Nanobody substitutions against the Allobaculum protease Prp

The starting design is a 122-residue nanobody that does not settle into any reliable placement on its target, the ribosomal-processing cysteine protease Prp from Allobaculum. Every structure and binding outcome here comes from prediction, and none from measurement.

Target sequence: MIRITVDLNQRNDIVSLQITGHADSAPYGKDLVCAGVSAVAITGLNAIDELFPDACDLECSNNRIRAAVRKPNAELQTALLMLATQLRNLAEDSAEYVTMETRQL

Starting design: QVQLVESGGGSVQAGGSLRLSCAASGSTFGVEPNGWYRQAPGKQRELVAAISALGLTKYADFVKGRFTISRDNAKNTVYLQMNSLKPEDTAVYYCKARRRFTAGEPMKWDYWGQGTQVTVSS

Structure prediction before any mutation:
Amino acid sequence: MIRITVDLNQRNDIVSLQITGHADSAPYGKDLVCAGVSAVAITGLNAIDELFPDACDLECSNNRIRAAVRKPNAELQTALLMLATQLRNLAEDSAEYVTMETRQL
Amino acid sequence: QVQLVESGGGSVQAGGSLRLSCAASGSTFGVEPNGWYRQAPGKQRELVAAISALGLTKYADFVKGRFTISRDNAKNTVYLQMNSLKPEDTAVYYCKARRRFTAGEPMKWDYWGQGTQVTVSS
Repeated sequence: MIRITVDLNQRNDIVSLQITGHADSAPYGKDLVCAGVSAVAITGLNAIDELFPDACDLECSNNRIRAAVRKPNAELQTALLMLATQLRNLAEDSAEYVTMETRQL
Repeated sequence: QVQLVESGGGSVQAGGSLRLSCAASGSTFGVEPNGWYRQAPGKQRELVAAISALGLTKYADFVKGRFTISRDNAKNTVYLQMNSLKPEDTAVYYCKARRRFTAGEPMKWDYWGQGTQVTVSS
């Protein structure tokens, strides 16, 4: 089960995005979903890092992909919303393998 | 495995110019020099300029058009042309590169050069 978590502050701005989960043994098709989610997340974090230097704390490891906002700005919010929307679309298409949760902090 | 080599620092009079260079060598796959930072004594390291792979540039407010960042992709080298230098620009200037994330890669997200001193006299 892949778990996507988006944290919002009281103003409904994205303050963090996190992807966790693993496939211990994947049935056919689950590997494609994991690859799709990973591709979107990893390329998204790379783009955020390039376009908004030092704006986020970024992590990518075998167990977790995470972006946390350090220096907020409106352009970054639009970019994070685009990434979160792409991930939401993937989760809806693959609800058996991917869950997405939005949390109000 | 990745080395960032900075050059071009030194001492100049106020109003002068310097051109900093930073070249990446070693195992550079996915590692691009993309920015310059500076640190004056007793202060935190601060962004000076950054350049994206598409050539989009960003500058700190204190630059005010005096510095220009550029990149030579064939040489994996980033430059900082510094004009109209002021005594307040005195600092150690650091080149930064990021390794792009790949699936399964652990942790080393940032690479830094050793720094090059820039000193601007009144």

Residues are numbered sequentially along each chain, without an antibody numbering scheme. Each step modifies the working design, the best one so far, and is compared with it.

Step 1. S52A is predicted to make binding no different. The substitution removes a hydroxyl from the binder's CDR2. Neither version docks convincingly, so there are no contacts to compare, and the starting design remains the working design.

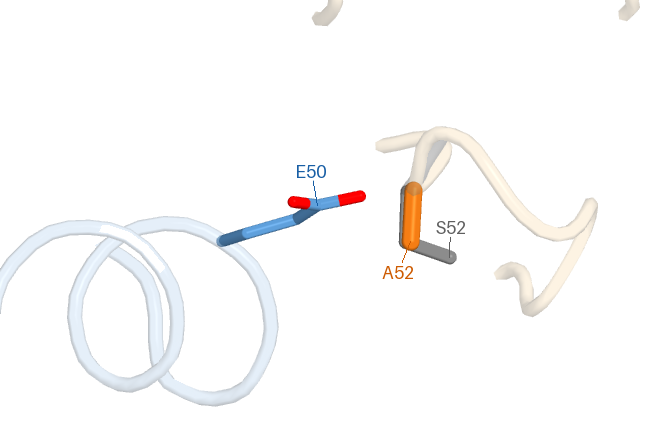
S52A near target E50, with the old side chain in gray, the new one in orange and target residues in blue. Each close-up shows one of several predicted models, with close polar atoms joined by dashes; the discussion ignores those that don't recur across predictions.

Step 2. In silico, A103L should not alter affinity for the target. Leucine adds nonpolar bulk to CDR3, but the binder still finds no definite site. The substitution is dropped.

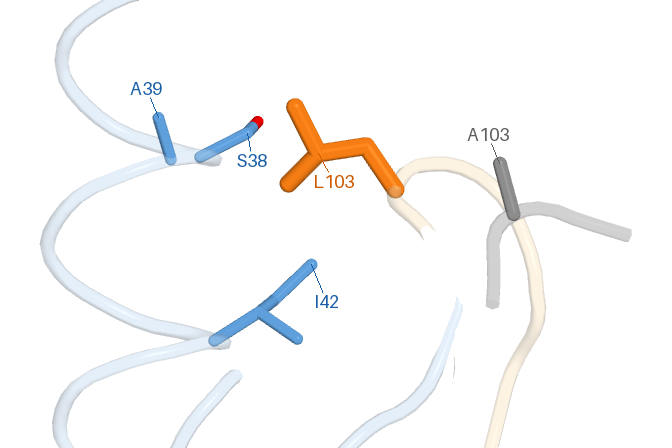
A103L with target S38, A39 and I42, the old binder superposed on the new pose.

Step 3. With A53K+F101Y, the binder is expected to grip the target about the same. CDR2 gains a positive charge and the CDR3 ring gains a hydroxyl, yet the placement stays uncertain. Neither substitution is kept.

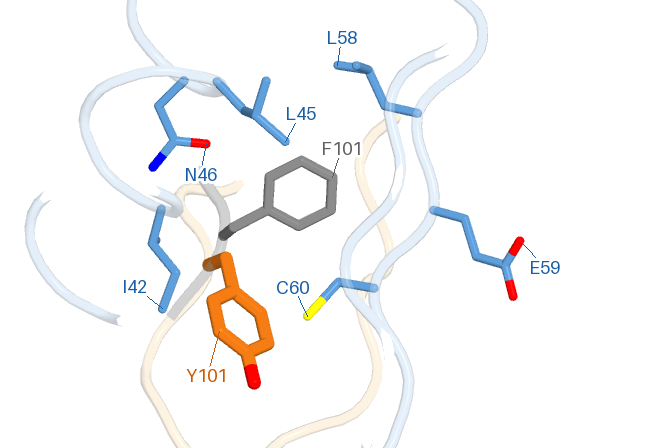
F101Y with target I42, L45, N46, L58, E59 and C60.

Step 4. The predicted interface for F101L is likely on a par with that of the working design. An aliphatic side chain replaces the CDR3 ring, and the binder remains unplaced. A tie between two undocked designs says little about what the position prefers, and F101 stays.

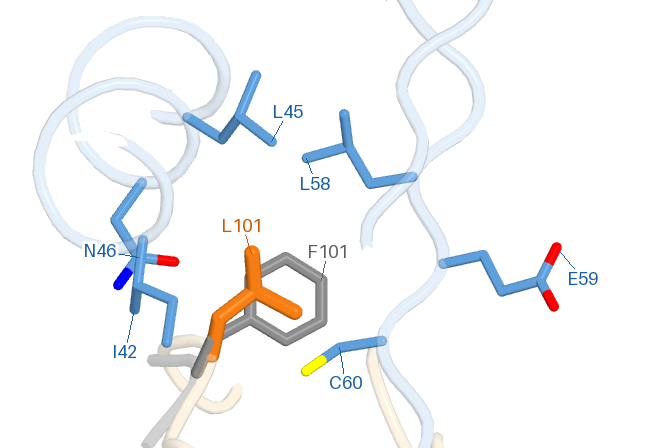
F101L beside target I42, L45, N46, L58, E59 and C60.

Step 5. L56H is predicted to make binding stronger. A definite pose appears, with H56 in CDR2 resting against target L51. Nearby, binder S52 and A53 meet target E50, and binder K58 pairs with target E75. In CDR3, R98 pairs with target D49 and E50, while F101 lies across target L45, N46 and L58 to C60. Histidine may suit this acidic neighborhood by offering both a flat packing face and polar nitrogens, though its own contact does not explain the whole change. L56H enters the working design.

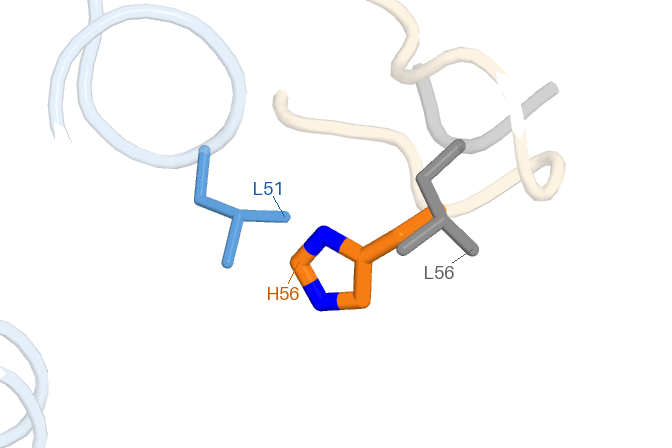
L56H next to target L51.

Step 6. In silico, F101L+W109G should leave affinity about where it is. Binder L101 keeps the contacts with target L45, N46 and L58 and the backbone hydrogen bond to N46, but no longer reaches E59 or C60. Binder W109 lies against target D49 and L58, whereas glycine has no lasting partner. Meanwhile binder M107 gains a backbone hydrogen bond to the backbone of target C60, which may offset the lost packing. Neither large CDR3 ring seems essential, but the pair is not adopted.

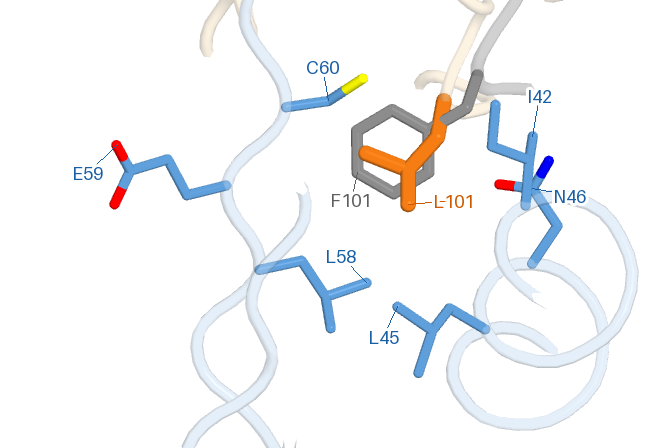
F101L among target I42, L45, N46, L58, E59 and C60.

Step 7. With S52D+F101L, the binder is expected to grip the target far worse. The pose dissolves, taking with it the contact of binder S52 with target E50 and the packing of binder F101. Aspartate beside E50 would bring like charges together, a plausible cause given that leucine at 101 is tolerated in step 6. S52D is not tested alone, however. Both are discarded.

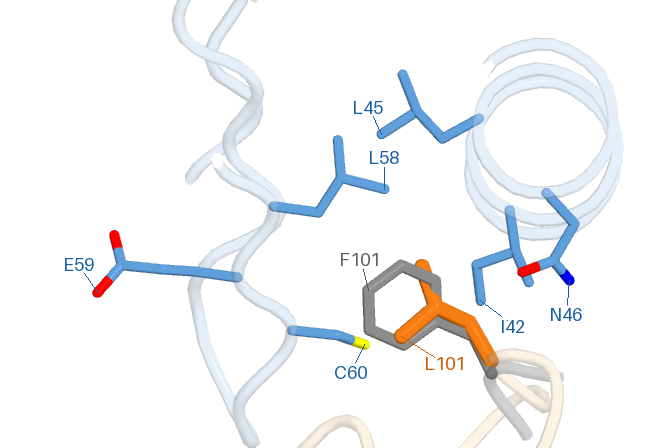
The F101L substitution with target I42, L45, N46, L58, E59 and C60.

Step 8. The predicted interface for A53V+R98K is likely worse than that of the working design. Binder A53 hydrogen-bonds to target E50 through its backbone, and binder R98 forms salt bridges with target D49 and E50. The variant has no dependable placement. Lysine keeps the charge but lacks the broad guanidinium group that can span two carboxylates, and valine could crowd the CDR2 backbone. Either may be responsible, and neither is kept.

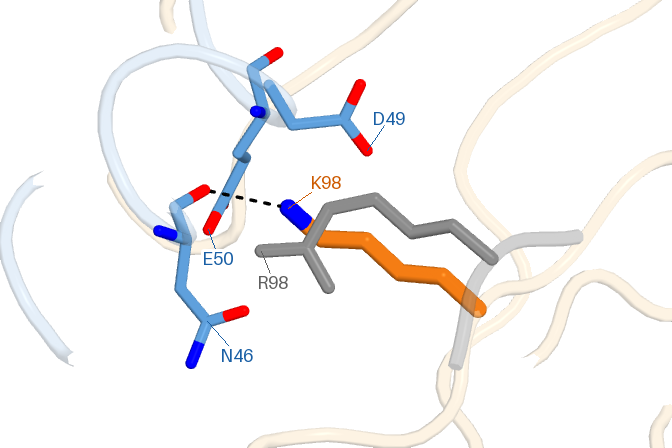
R98K with target N46, D49 and E50.

Step 9. H56L+K58E is predicted to make binding much weaker. The binder no longer docks clearly, losing the contact of H56 with target L51 and those of its K58 with target F52 and E75. H56L undoes the gain of step 5, which could be enough in itself, while K58E puts a negative charge near an acidic partner. The working design is unchanged.

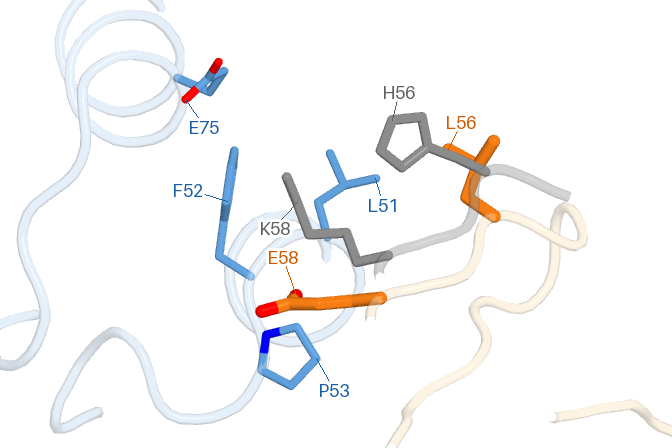
H56L+K58E with target L51, F52, P53 and E75.

Step 10. In silico, S52N+F101N should lower affinity sharply. The pose is lost, so neither asparagine has contacts to assess. At binder position 52, an amide may be too bulky for the space beside target E50. At 101, a short polar side chain is probably a poor cover for target L45 and L58. The two effects cannot be separated, and both substitutions are dropped.

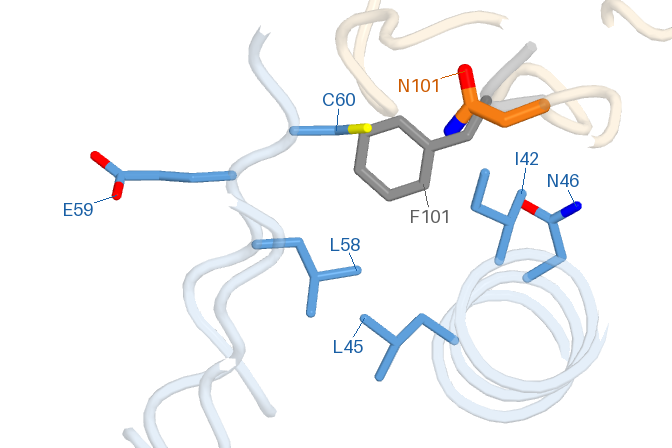
F101N with target I42, L45, N46, L58, E59 and C60.

Step 11. With F101H, the binder is expected to grip the target worse. The packing of binder F101 across target L45, N46 and L58 to C60 gives way to an uncertain placement. Histidine keeps a ring but is more polar. Since leucine holds the pose in step 6, nonpolar character appears to matter more here than aromaticity. F101 is retained.

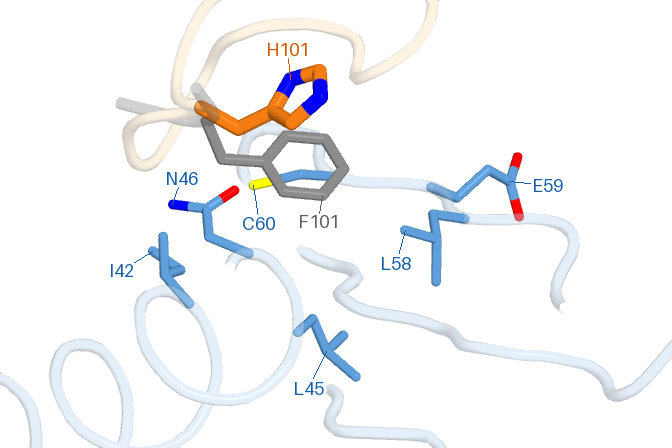
F101H with target I42, L45, N46, L58, E59 and C60.

Step 12. The predicted interface for K58N+W109L is likely far better than that of the working design. The pose shifts. In CDR2, position 58 gives up target F52 and the salt bridge to E75, and the asparagine instead lies against target P53 and hydrogen-bonds to its backbone. In CDR3, position 109 moves from target D49 and L58 to L58 and E59. Binder N34 gains a hydrogen bond to target D54, and framework Y37 both bonds to and rests on target R70. Binder R98 and F101 lose their packing with target D49 and N46, respectively. The smaller side chains may let the binder seat more snugly, but the credit belongs to the pair, and both are carried forward.

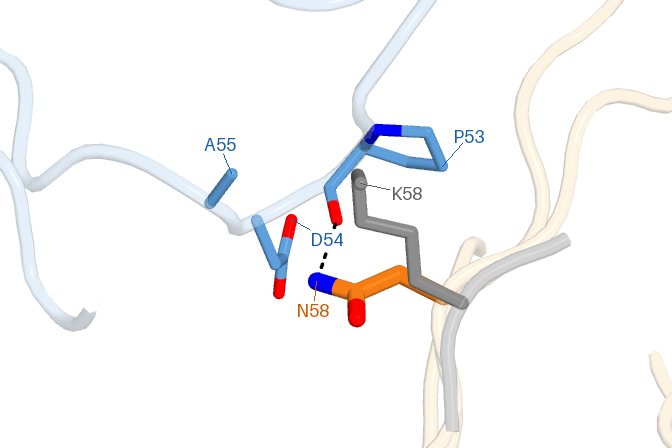
K58N with target P53, D54 and A55, the old binder superposed on the new pose.

Step 13. G55D+L109I is predicted to make binding weaker. Binder G55 only grazes target E50, and aspartate there finds no stable partner. Binder I109 keeps target E59 but loses L58. Binder R98 regains packing with target D49, but S52 loses a hydrogen bond to target E50, and H56 loses one to that residue's backbone. Added negative charge may unsettle CDR2, or isoleucine's branching may fit the target strand less well. Neither is kept.

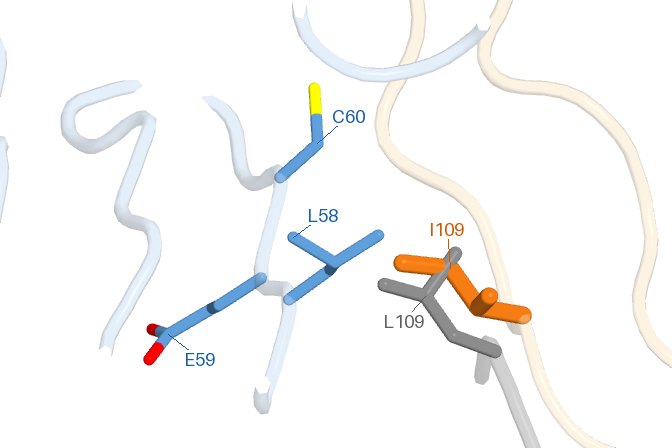
L109I with target L58, E59 and C60.

Step 14. In silico, S52D+F101W should lower affinity greatly. In the working design, binder S52 hydrogen-bonds to both the side chain and backbone of target E50, and binder F101 nestles among target I42, L45, L58 and I65. The variant has no credible pose. Charge repulsion at 52 would agree with step 7, but tryptophan may also overfill the nonpolar patch. Both are discarded.

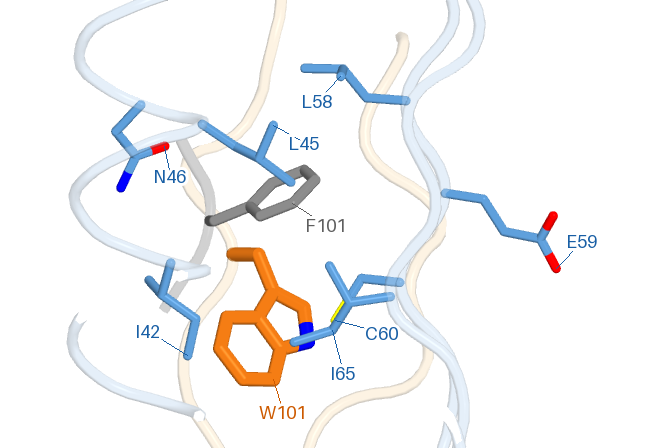
F101W with target I42, L45, N46, L58, E59, C60 and I65, the variant superposed on the earlier design's pose.

Step 15. With K96R+L109M, the binder is expected to grip the target far worse. In CDR3, R96 keeps the salt bridge that K96 makes with target D54, but M109 fails to hold target L58 and E59. Binder N34 and A50 lose their contacts with target D54, and Y37 stops packing against target R70. New packing of binder L47 with target D54 and binder F101 with target N46 evidently does not compensate. The larger arginine may disturb the arrangement around D54, though its effect is not separated from methionine's. The pair is dropped.

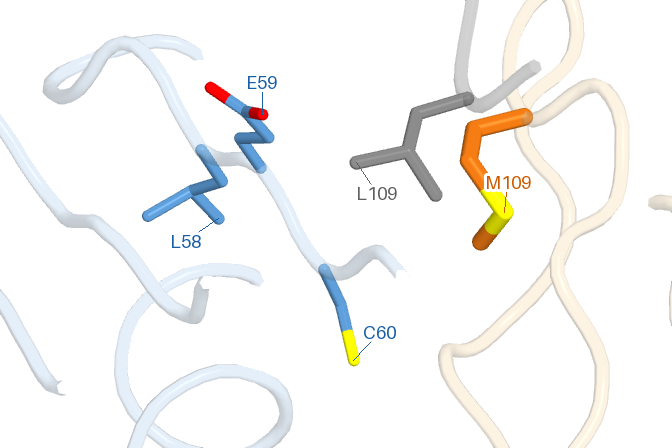
L109M with target L58, E59 and C60.

Step 16. The predicted interface for F101M+T102D is likely better than that of the working design. Binder M101 keeps target I42, L45 and the backbone hydrogen bond to N46, and trades packing with L58 and I65 for packing with N46 and C60. Binder M107 also settles against target C60. Position 102 merely brushes target I42 as either threonine or aspartate, so its contacts reveal no role. A flexible nonpolar chain may follow this surface better than a rigid ring, but the gain is shown only for the pair. Both join the working design.

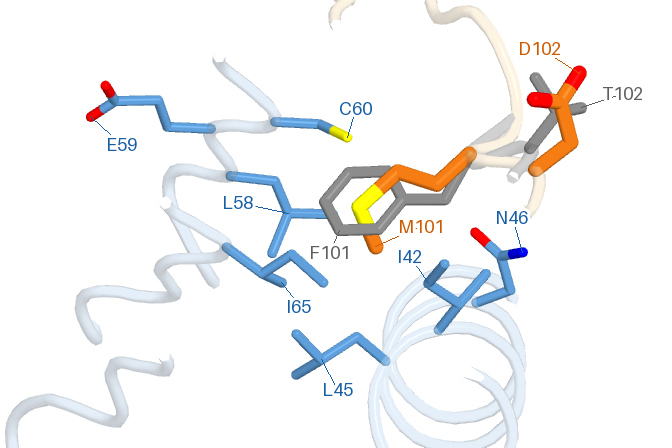
F101M+T102D with target I42, L45, N46, L58, E59, C60 and I65.

Step 17. S52A+H56I is predicted to make binding much weaker. Binder S52 and H56 each hydrogen-bond to the side chain and backbone of target E50, which their replacements' side chains cannot do. A52 still touches E50, while I56 only skims target L51. The pose shifts, costing binder L54 its backbone bond to E50, and binder N34 and A50 their contacts with target D54. New contacts from binder Y37, N58 and R98 do not make up for this. S52A is neutral in step 1, but that design has no defined interface to lose. Neither substitution is kept.

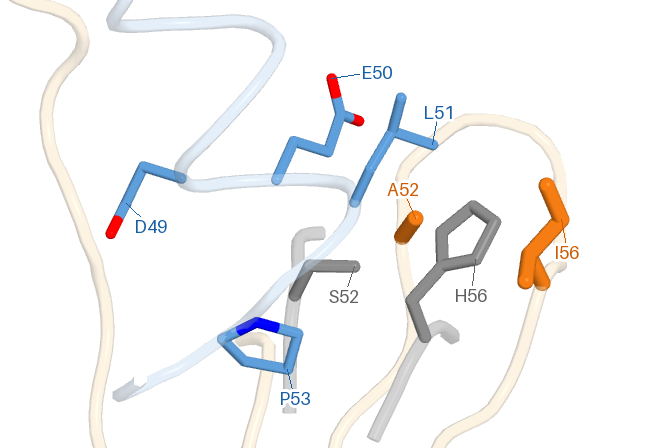
S52A+H56I with target D49, E50, L51 and P53.

Step 18. In silico, S52V should lower affinity sharply. This one substitution leaves the binder without a reliable pose. Serine fits against target E50 and P53 and hydrogen-bonds to E50, whereas valine is bulkier and has no hydroxyl. The position probably needs both small size and a hydrogen-bond donor, which also fits the paired results with aspartate, asparagine and alanine. S52 stays.

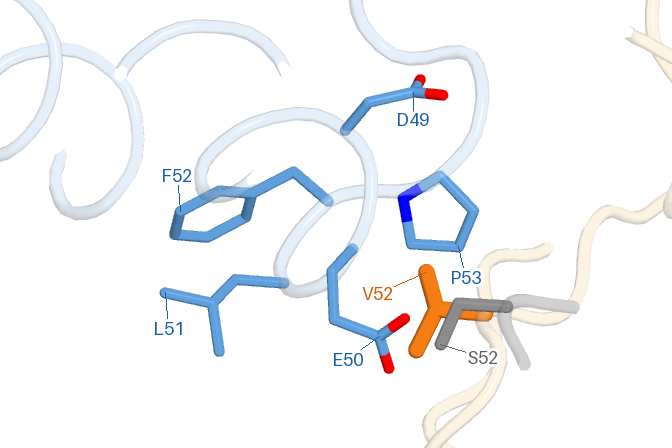
S52V with target D49, E50, L51, F52 and P53, the variant superposed on the earlier design's pose.

The best design overall is that of step 16, carrying L56H+K58N+F101M+T102D+W109L. It has a confidently modelled interface and is predicted to bind far better than the start.

Final design: QVQLVESGGGSVQAGGSLRLSCAASGSTFGVEPNGWYRQAPGKQRELVAAISALGHTNYADFVKGRFTISRDNAKNTVYLQMNSLKPEDTAVYYCKARRRMDAGEPMKLDYWGQGTQVTVSS

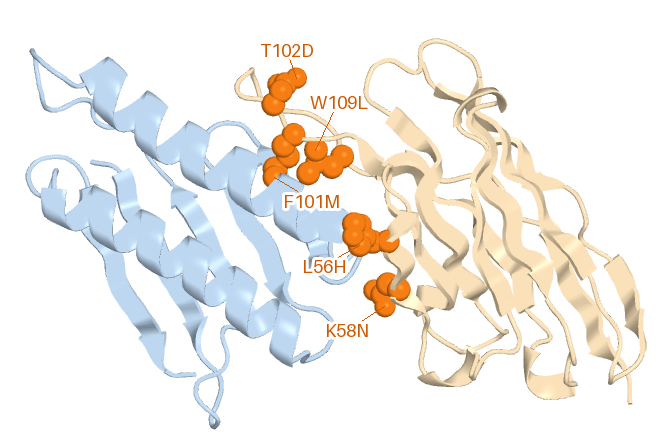
The whole final complex, with the target in pale blue, the binder in pale orange and the side chains that differ from the start as orange spheres.

The predictions favor a binder that answers this target's acidic residues with hydrogen-bond donors and positive charge. Target E50 is held by the side chains of binder S52 and H56 and the backbone of binder A53 and L54, so a small hydroxyl at 52 and histidine at 56 are preferred. A short amide at binder 58 reaches the backbone of target P53. Target D54 takes hydrogen bonds from binder N34 and Y37 and salt bridges from binder K96 and R98, with R98 also pairing with target D49. Binder Y37 and D61 add framework contacts to target R70 and K71, respectively.

On the neighboring surface, the predictions favor medium-sized nonpolar side chains from CDR3. Binder M101 covers target I42, L45, N46 and C60, binder L109 lies along target L58 to C60, and binder M107 pairs backbone to backbone with target C60.

The clearest things to avoid, each tested singly, are valine at binder 52, leucine at 56 and histidine at 101. On the weaker evidence of paired substitutions, the predictions also disfavor acidic residues at binder 52, 55 or 58, asparagine or tryptophan at 101, exchanging lysine and arginine at 96 or 98, and isoleucine or methionine at 109.